# Refining a minibinder against a DUF4476 protein

The starting design is a helical minibinder of 65 residues, modelled against a DUF4476 domain-containing protein from Bacteroidota.

Target: MKKTILTFLIIILNLNLSFSQTKSEIDSLLNGISETENSKEITKSEQAKKIIAFGENSLTTLAEFFTDSTETKVKSECQERNLTKGEIAIIMADQIEFMPYGTLTGIQNCLLTFCKNNPNLVEYYFWAIKRDGVQNFQKKYIDWLKSDEHKKYTPLFVRKTEKEIEKQEKKKARKEKREKRRAEKNK

Starting design: MSFEDLINLASDEETKEMKKRFEELAEDNGLTLEEAIKKFIFALGGYSPEEVERLAKKMLKKIEQ

Modelled complex:
Amino acid sequence: MKKTILTFLIIILNLNLSFSQTKSEIDSLLNGISETENSKEITKSEQAKKIIAFGENSLTTLAEFFTDSTETKVKSECQERNLTKGEIAIIMADQIEFMPYGTLTGIQNCLLTFCKNNPNLVEYYFWAIKRDGVQNFQKKYIDWLKSDEHKKYTPLFVRKTEKEIEKQEKKKARKEKREKRRAEKNK
Amino acid sequence: MSFEDLINLASDEETKEMKKRFEELAEDNGLTLEEAIKKFIFALGGYSPEEVERLAKKMLKKIEQ
């Protein structure tokens, strides 16, 4: 009976530790990313890879940084200025799970030709986010994460791990093999 | 103008430019070409999951032919 209670407490503690990515830890990683010289390269850093690996469960905590107006040394040629720490956090959230920028900002223009050789499509929307208030964007994003509508998209747009990709490729290969065998038997 | 109208009305030269941009987006983000197109359509907003899938395949067919 006491062993069962202790086991339950250990499970709860492990769940809390596994679920809880501290604001301090994300802050430290964002500071590391902020040392990058060019916005085109921020997603390639070791710190960026660590944030991406935290996955969708870290998005609410990461979103707390959207309003951080601290200027960094990260230069954006597309913006012709340095990015704020908040803007870096927005880019990192988009890397974890695709953002619906048009829905969140109300901007419906084509953005594909915005800035040559820039992987960060969200930068096209930074003017609207800044104009309308980054606190407003943060709230809309958090509300989107909680919404029933968001749940419809999550399986499609969360970046997959290498293990998940390998599993899907094996499943696809088995299905195709079965279909090929069935087609040959029916000739 | 909807994204589907853009696909239907794009000239051959505009289609080539969109292909180049999607290929660059895919490479820079570690995505397949189809995933990059889906990301773009989703970014626009206002499309259901089924519409994102359908329009991405339509765009992919156009730029690969």
């Amino acid at each position: 009976m006491k062993k069962t209670i202790l086991t339950f407490l250990i499970i709860i503690l492990n769940l809390n530790l596994s679920f809880s990515q501290t604001k301090s830890e994300i802050d430290s990683l964002l500071n590391g990313i902020s040392e990058t010289e060019n916005s085109k390269e921020i997603t390639k850093s070791e710190q960026a890879k660590k944030i991406i690996a935290f996955g969708e469960n870290s998005l609410t905590t990461l979103a707390e940084f959207f309003t951080d107006s601290t200027e960094t040394k990260v230069k954006s040629e597309c913006q012709e200025r340095n990015l704020t720490k908040g803007e870096i956090a927005i880019i990192m959230a988009d890397q974890i799970e695709f953002m619906p920028y048009g829905t969140l900002t109300g901007i419906q223009n084509c953005l594909l030709t915005f800035c040559k050789n820039n992987p960060n499509l969200v930068e096209y929307y930074f003017w609207a986010i800044k104009r309308d208030g980054v606190q407003n964007f943060q709230k809309k994003y958090i509300d989107w994460l909680k919404s029933d509508e968001h749940k419809k998209y999550t399986p499609l747009f969360v970046r997959k791990t290498e293990k998940e990709i390998e599993k899907q490729e094996k499943k696809k290969a088995r299905k195709e093999k079965r279909e090929k065998r069935r087609a040959e038997k029916n000739k | 103008m909807s994204f589907e109208d853009l696909i239907n009305l794009a000239s051959d030269e505009e289609t080539k430019e969109m292909k180049k941009r999607f290929e660059e987006l895919a490479e820079d983000n570690g995505l397949t070409l189809e995933e990059a197109i889906k990301k773009f359509i989703f970014a626009l907003g206002g499309y259901s999951p089924e519409e994102v899938e359908r329009l991405a395949k339509k765009m992919l067919k156009k730029i690969e032919q």

The binder's second helix lies against target Leu112 and Pro119. Its third helix runs along the target segment from Asp94 to Gly102, and its fourth meets the target helix bearing Tyr153 and Phe157. All structures and effects on binding described here are computed, not measured.

## Trial 1: R21I

When R21I is put into the binder, predicted affinity falls. Arg21, on the binder's second helix, rests against target Leu112, whereas isoleucine meets target Phe114 instead. The longer side chain probably covers this loop better. The starting sequence remains the working design.

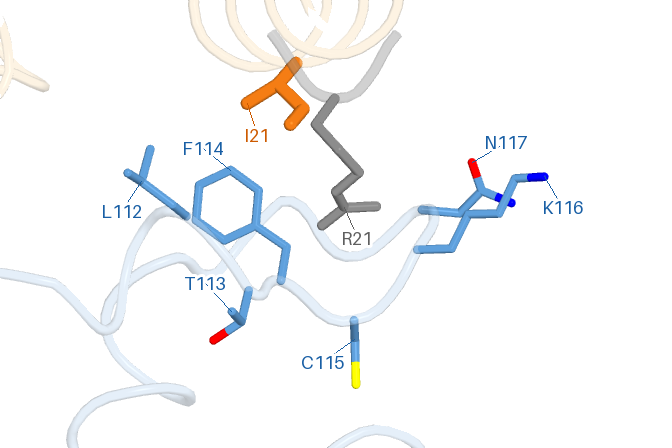
R21I near target Leu112 and Phe114, with the old side chain in gray, the new one in orange and target residues in blue. Throughout, dashed lines are the polar contacts of just the one model drawn; a bond that most other predictions lack is treated as absent in the text.

## Trial 2: F42E

As a variant of the working design, F42E is predicted to be a much weaker binder. Phe42, on the binder's third helix, nestles among target Phe98, Met99, Pro100, Trp144, Tyr153 and Phe157. With glutamate, no reliable binding mode emerges, plausibly because burying a charge in this largely nonpolar pocket is costly.

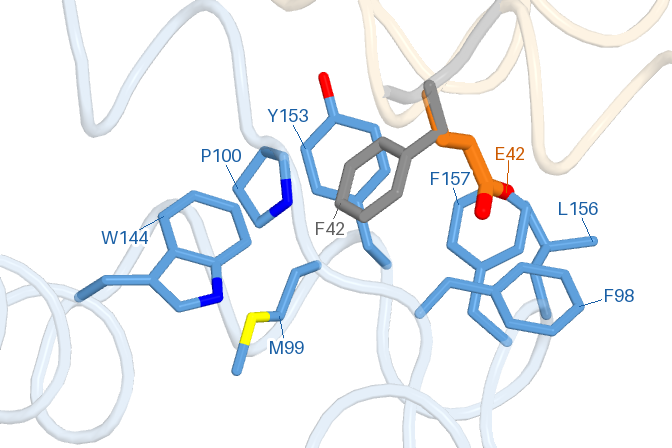
F42E laid onto the working design's pose, among target Phe98, Trp144, Tyr153 and Phe157.

## Trial 3: A43L

The A43L variant is, by prediction, much the weaker binder. Binder Ala43 touches target Tyr101, and its backbone hydrogen-bonds to the backbone of target Tyr101 and Gly102. The leucine variant cannot be placed with confidence, suggesting that this close approach leaves little room for bulk.

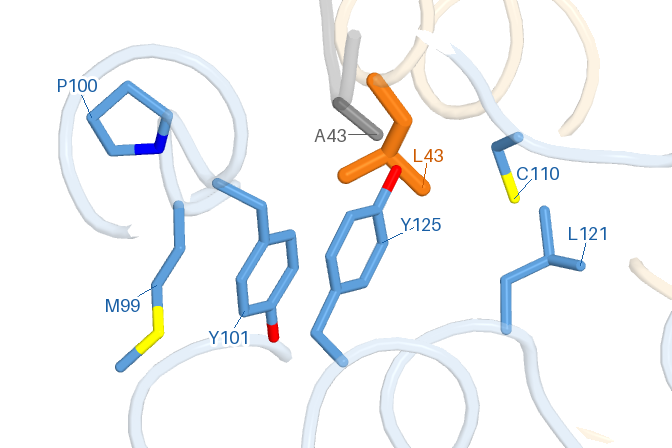
A43L beside target Met99, Pro100 and Tyr101.

## Trial 4: P49L

For the P49L variant, computed affinity falls. Pro49, in the binder's fourth helix, lies against target Lys152 and Tyr153. Leucine keeps Tyr153, adds a hydrogen bond to it through the binder backbone, and trades Lys152 for target Leu156. These contacts do not readily explain the loss.

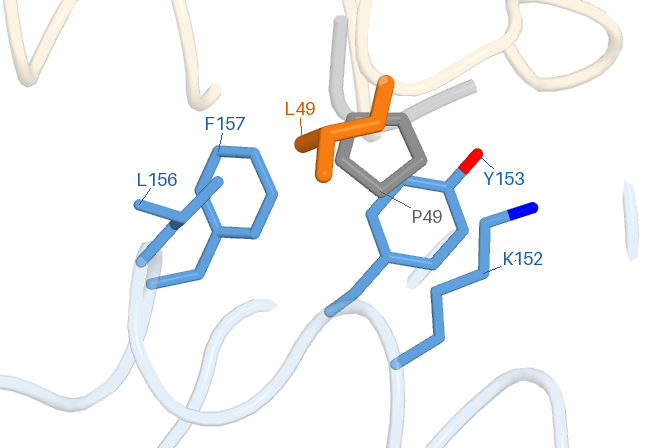
P49L alongside target Lys152, Tyr153 and Leu156.

## Trial 5: L31F

Following L31F, the modelled complex shows impaired binding. Leu31, in a binder loop, touches target Phe98; phenylalanine also reaches target Arg159. Elsewhere, binder Asn29 loses its hydrogen bond to the target Pro119 backbone, binder Lys39 its salt bridge to target Asp94, and binder Val52 its contact with target Phe157. The larger ring seems to unsettle the wider interface.

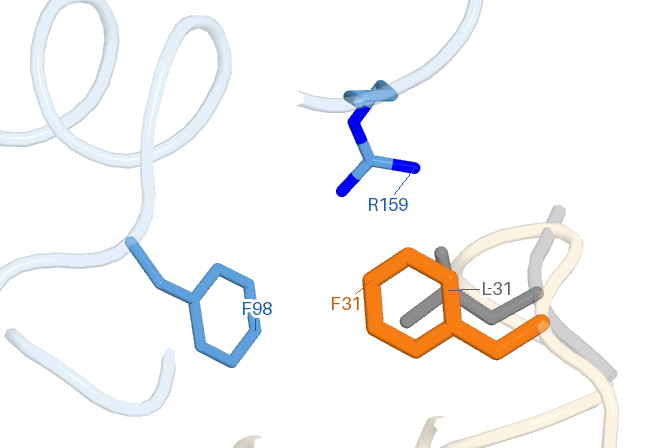
L31F with target Phe98 and Arg159.

## Trial 6: F42I

With F42I, the binder is expected to bind about as well as before. Of the target pocket, isoleucine touches only Phe98 and Phe157. Binder Pro49 shifts from target Lys152 to Leu156, and binder Val52 leaves target Phe157. Why the sparser packing is tolerated is unclear. The working design keeps Phe42.

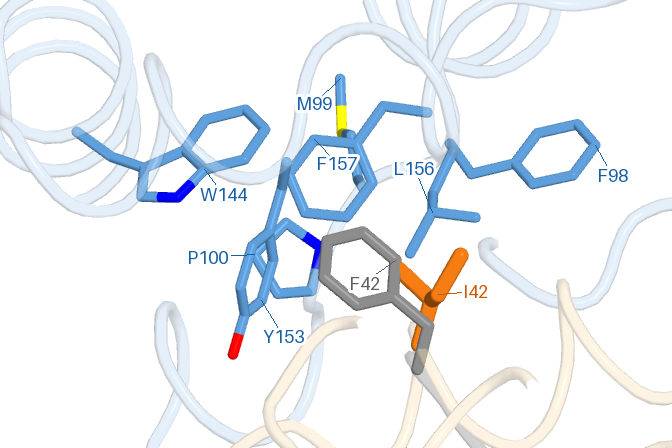
F42I among target Phe98, Met99, Tyr153 and Phe157.

## Trial 7: A43K

When A43K is introduced, predicted affinity falls sharply. Alanine's close fit against target Tyr101 gives way to an uncertain arrangement of the chains. Like leucine, lysine is probably too large to let the backbones meet, and it also brings a charge.

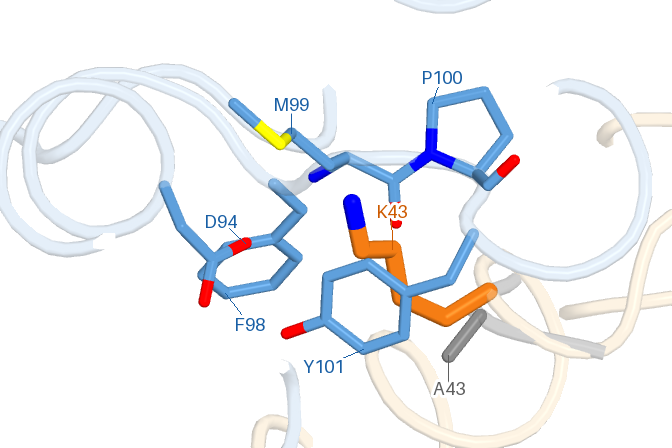
A43K laid onto the working design's pose, near target Asp94, Phe98 and Tyr101.

## Trial 8: R21A

Compared with the working design, R21A is a far weaker binder in the prediction. Most of the side chain that lay against target Leu112 is removed, and no dependable complex results. Alanine fares worse than isoleucine, consistent with a need for reach here.

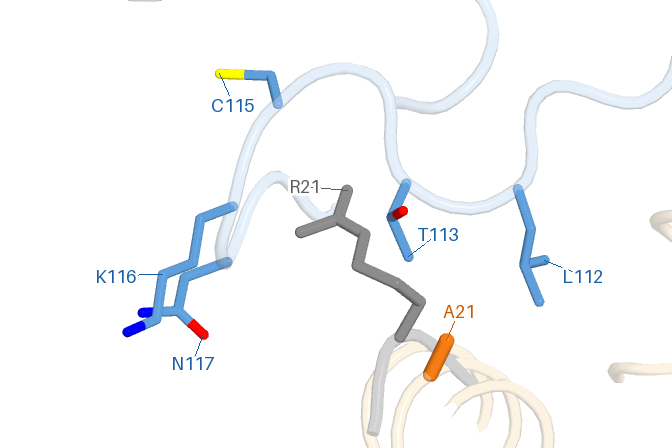
R21A near target Leu112, Thr113 and Cys115.

## Trial 9: F42Y

Built from the working design, the F42Y variant is predicted to bind far more weakly. Tyrosine adds only a hydroxyl to the ring beside target Trp144 and Tyr153, yet the binder's placement becomes unreliable. The pocket may lack room or a partner for a polar group at the ring's tip.

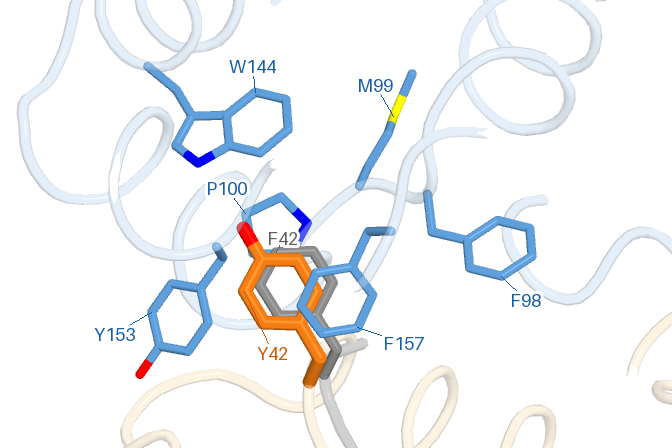
F42Y among target Phe98, Trp144, Tyr153 and Phe157.

## Trial 10: L25K

For L25K, modelled affinity drops steeply. Leu25, on the binder's second helix, makes a nonpolar contact with target Leu121. The lysine variant finds no convincing position on the target, perhaps because its charge would be shielded from water there.

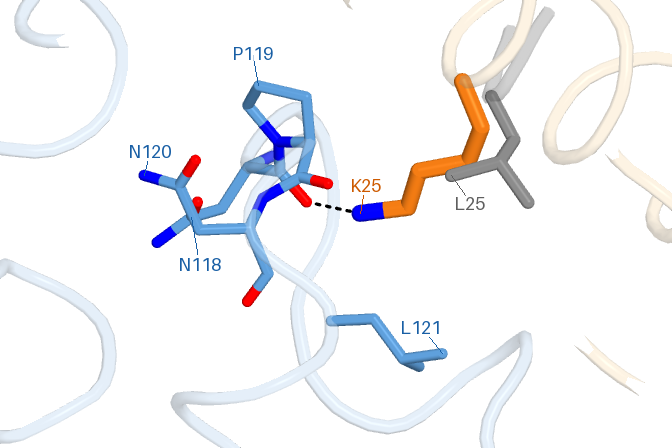
L25K near target Pro119, Asn120 and Leu121.

## Trial 11: L31I

Following L31I, predicted binding is essentially unchanged. This binder loop residue exchanges its contact with target Phe98 for one with target Arg159. A nonpolar side chain of leucine's size appears acceptable, but the mutation is not carried forward.

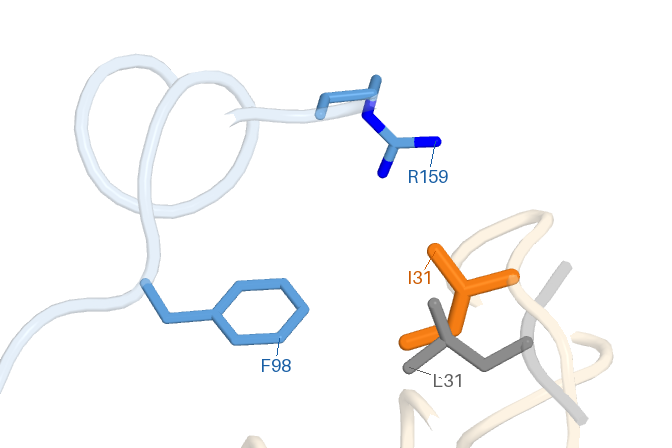
L31I with target Phe98 and Arg159.

## Trial 12: G46Q

As for G46Q, the binder is predicted to end up binding far worse. Gly46, in a binder loop, only grazes target Thr103, yet glutamine leaves the complex poorly defined. So slight a contact explains little; the loop may need a backbone conformation that glycine adopts most easily.

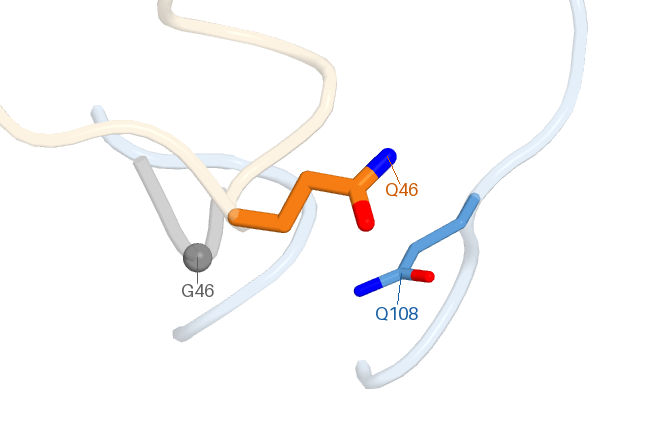
G46Q near target Gln108.

## Trial 13: F42L

When F42L is put into the binder, computed affinity falls a long way. Phenylalanine fits the pocket between target Phe98 and Phe157, but leucine yields no trustworthy binding geometry. Since its isomer isoleucine is tolerated, shape seems to matter beyond hydrophobicity alone.

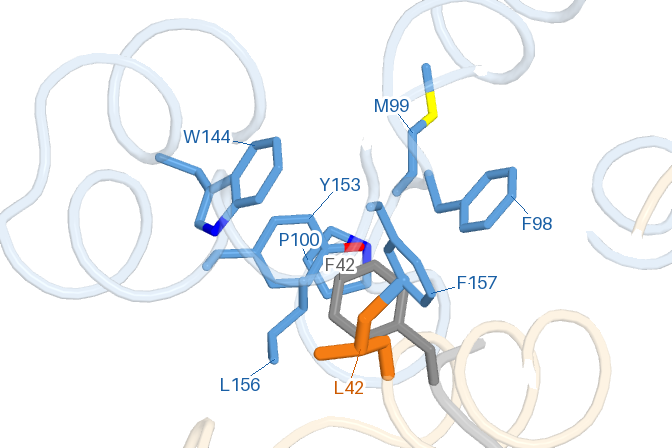
F42L among target Phe98, Pro100, Tyr153 and Phe157.

## Trial 14: G45N

As a variant of the working design, G45N is a weaker predicted binder. Binder Gly45 merely brushes target Thr103 and Gln108, while asparagine presses against target Gly102 and hydrogen-bonds to Thr103. The added contacts do not account for the decline, which may reflect strain in the binder loop.

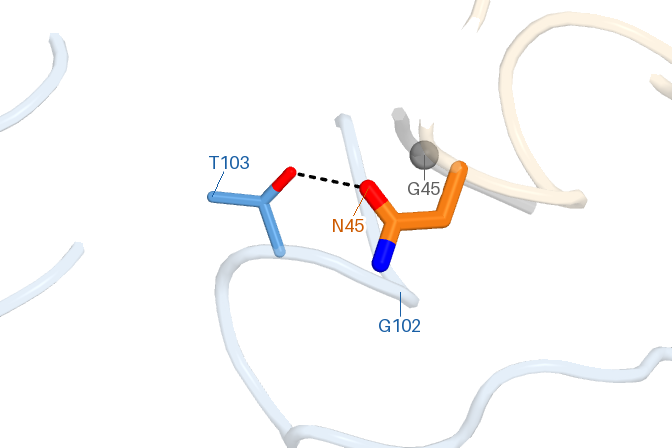
G45N beside target Gly102 and Thr103.

## Trial 15: V52I

Built from the working design, the V52I variant is predicted to be the stronger binder. Val52, on the binder's fourth helix, touches target Phe157. Isoleucine keeps that contact and also reaches target Tyr153, so its extra carbon probably fills space against these aromatic rings. This variant becomes the working design.

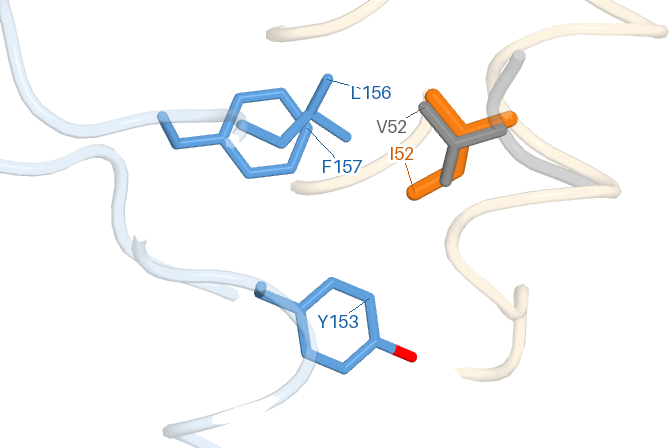
V52I alongside target Tyr153, Leu156 and Phe157.

## Trial 16: F42H

For F42H, made on the design carrying Ile52, predicted affinity rises. Histidine gives up target Trp144 but retains the other pocket contacts and adds a hydrogen bond to the backbone of target Phe98. Its compact ring seems to preserve flat packing while placing a polar atom beside a partner. The mutation is kept.

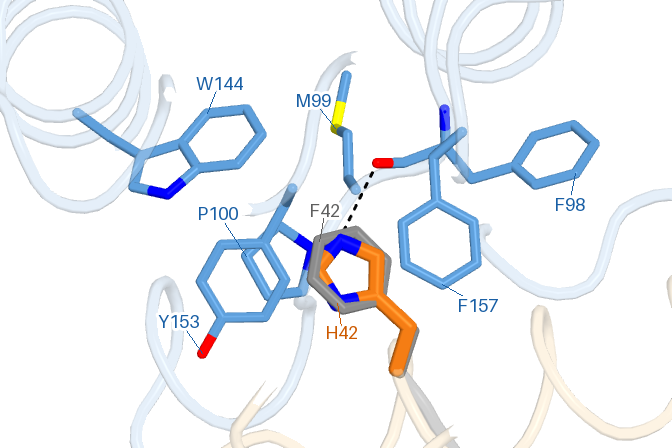
F42H among target Phe98, Met99, Pro100, Tyr153 and Phe157.

## The resulting design

The best design carries V52I and F42H. It is predicted to bind far better than the starting design, and its interface is modelled with confidence.

Final design: MSFEDLINLASDEETKEMKKRFEELAEDNGLTLEEAIKKFIHALGGYSPEEIERLAKKMLKKIEQ

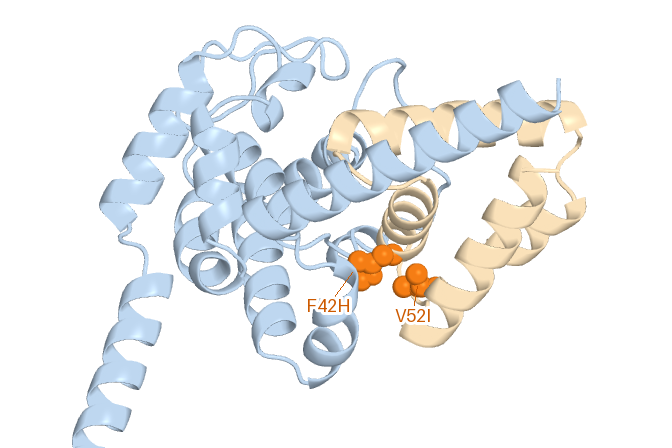
The whole final complex, with the target in pale blue, the binder in pale orange and the side chains changed by F42H and V52I as orange spheres.

## What this target wants from a binder

The predictions favor a binder anchored by its third helix. At binder position 42, they prefer histidine, which both packs into the target's aromatic pocket and bonds to its backbone. Phenylalanine and isoleucine serve, while glutamate, tyrosine and leucine are strongly disfavored. At binder position 43, they favor alanine over leucine or lysine, probably because a small side chain lets the backbones meet.

On one flank, the predictions favor binder Ile52 and Pro49 against the target helix bearing Tyr153. On the other, they favor the long binder Arg21 over target Leu112, and leucine or isoleucine rather than phenylalanine at binder position 31. Leucine is preferred to lysine at binder position 25, although its contact with target Leu121 is absent from the final model.

Finally, the predictions favor keeping binder Gly45 and Gly46. Both hardly touch the target, yet the amide side chains tried in their place weaken predicted binding, even where a new hydrogen bond forms.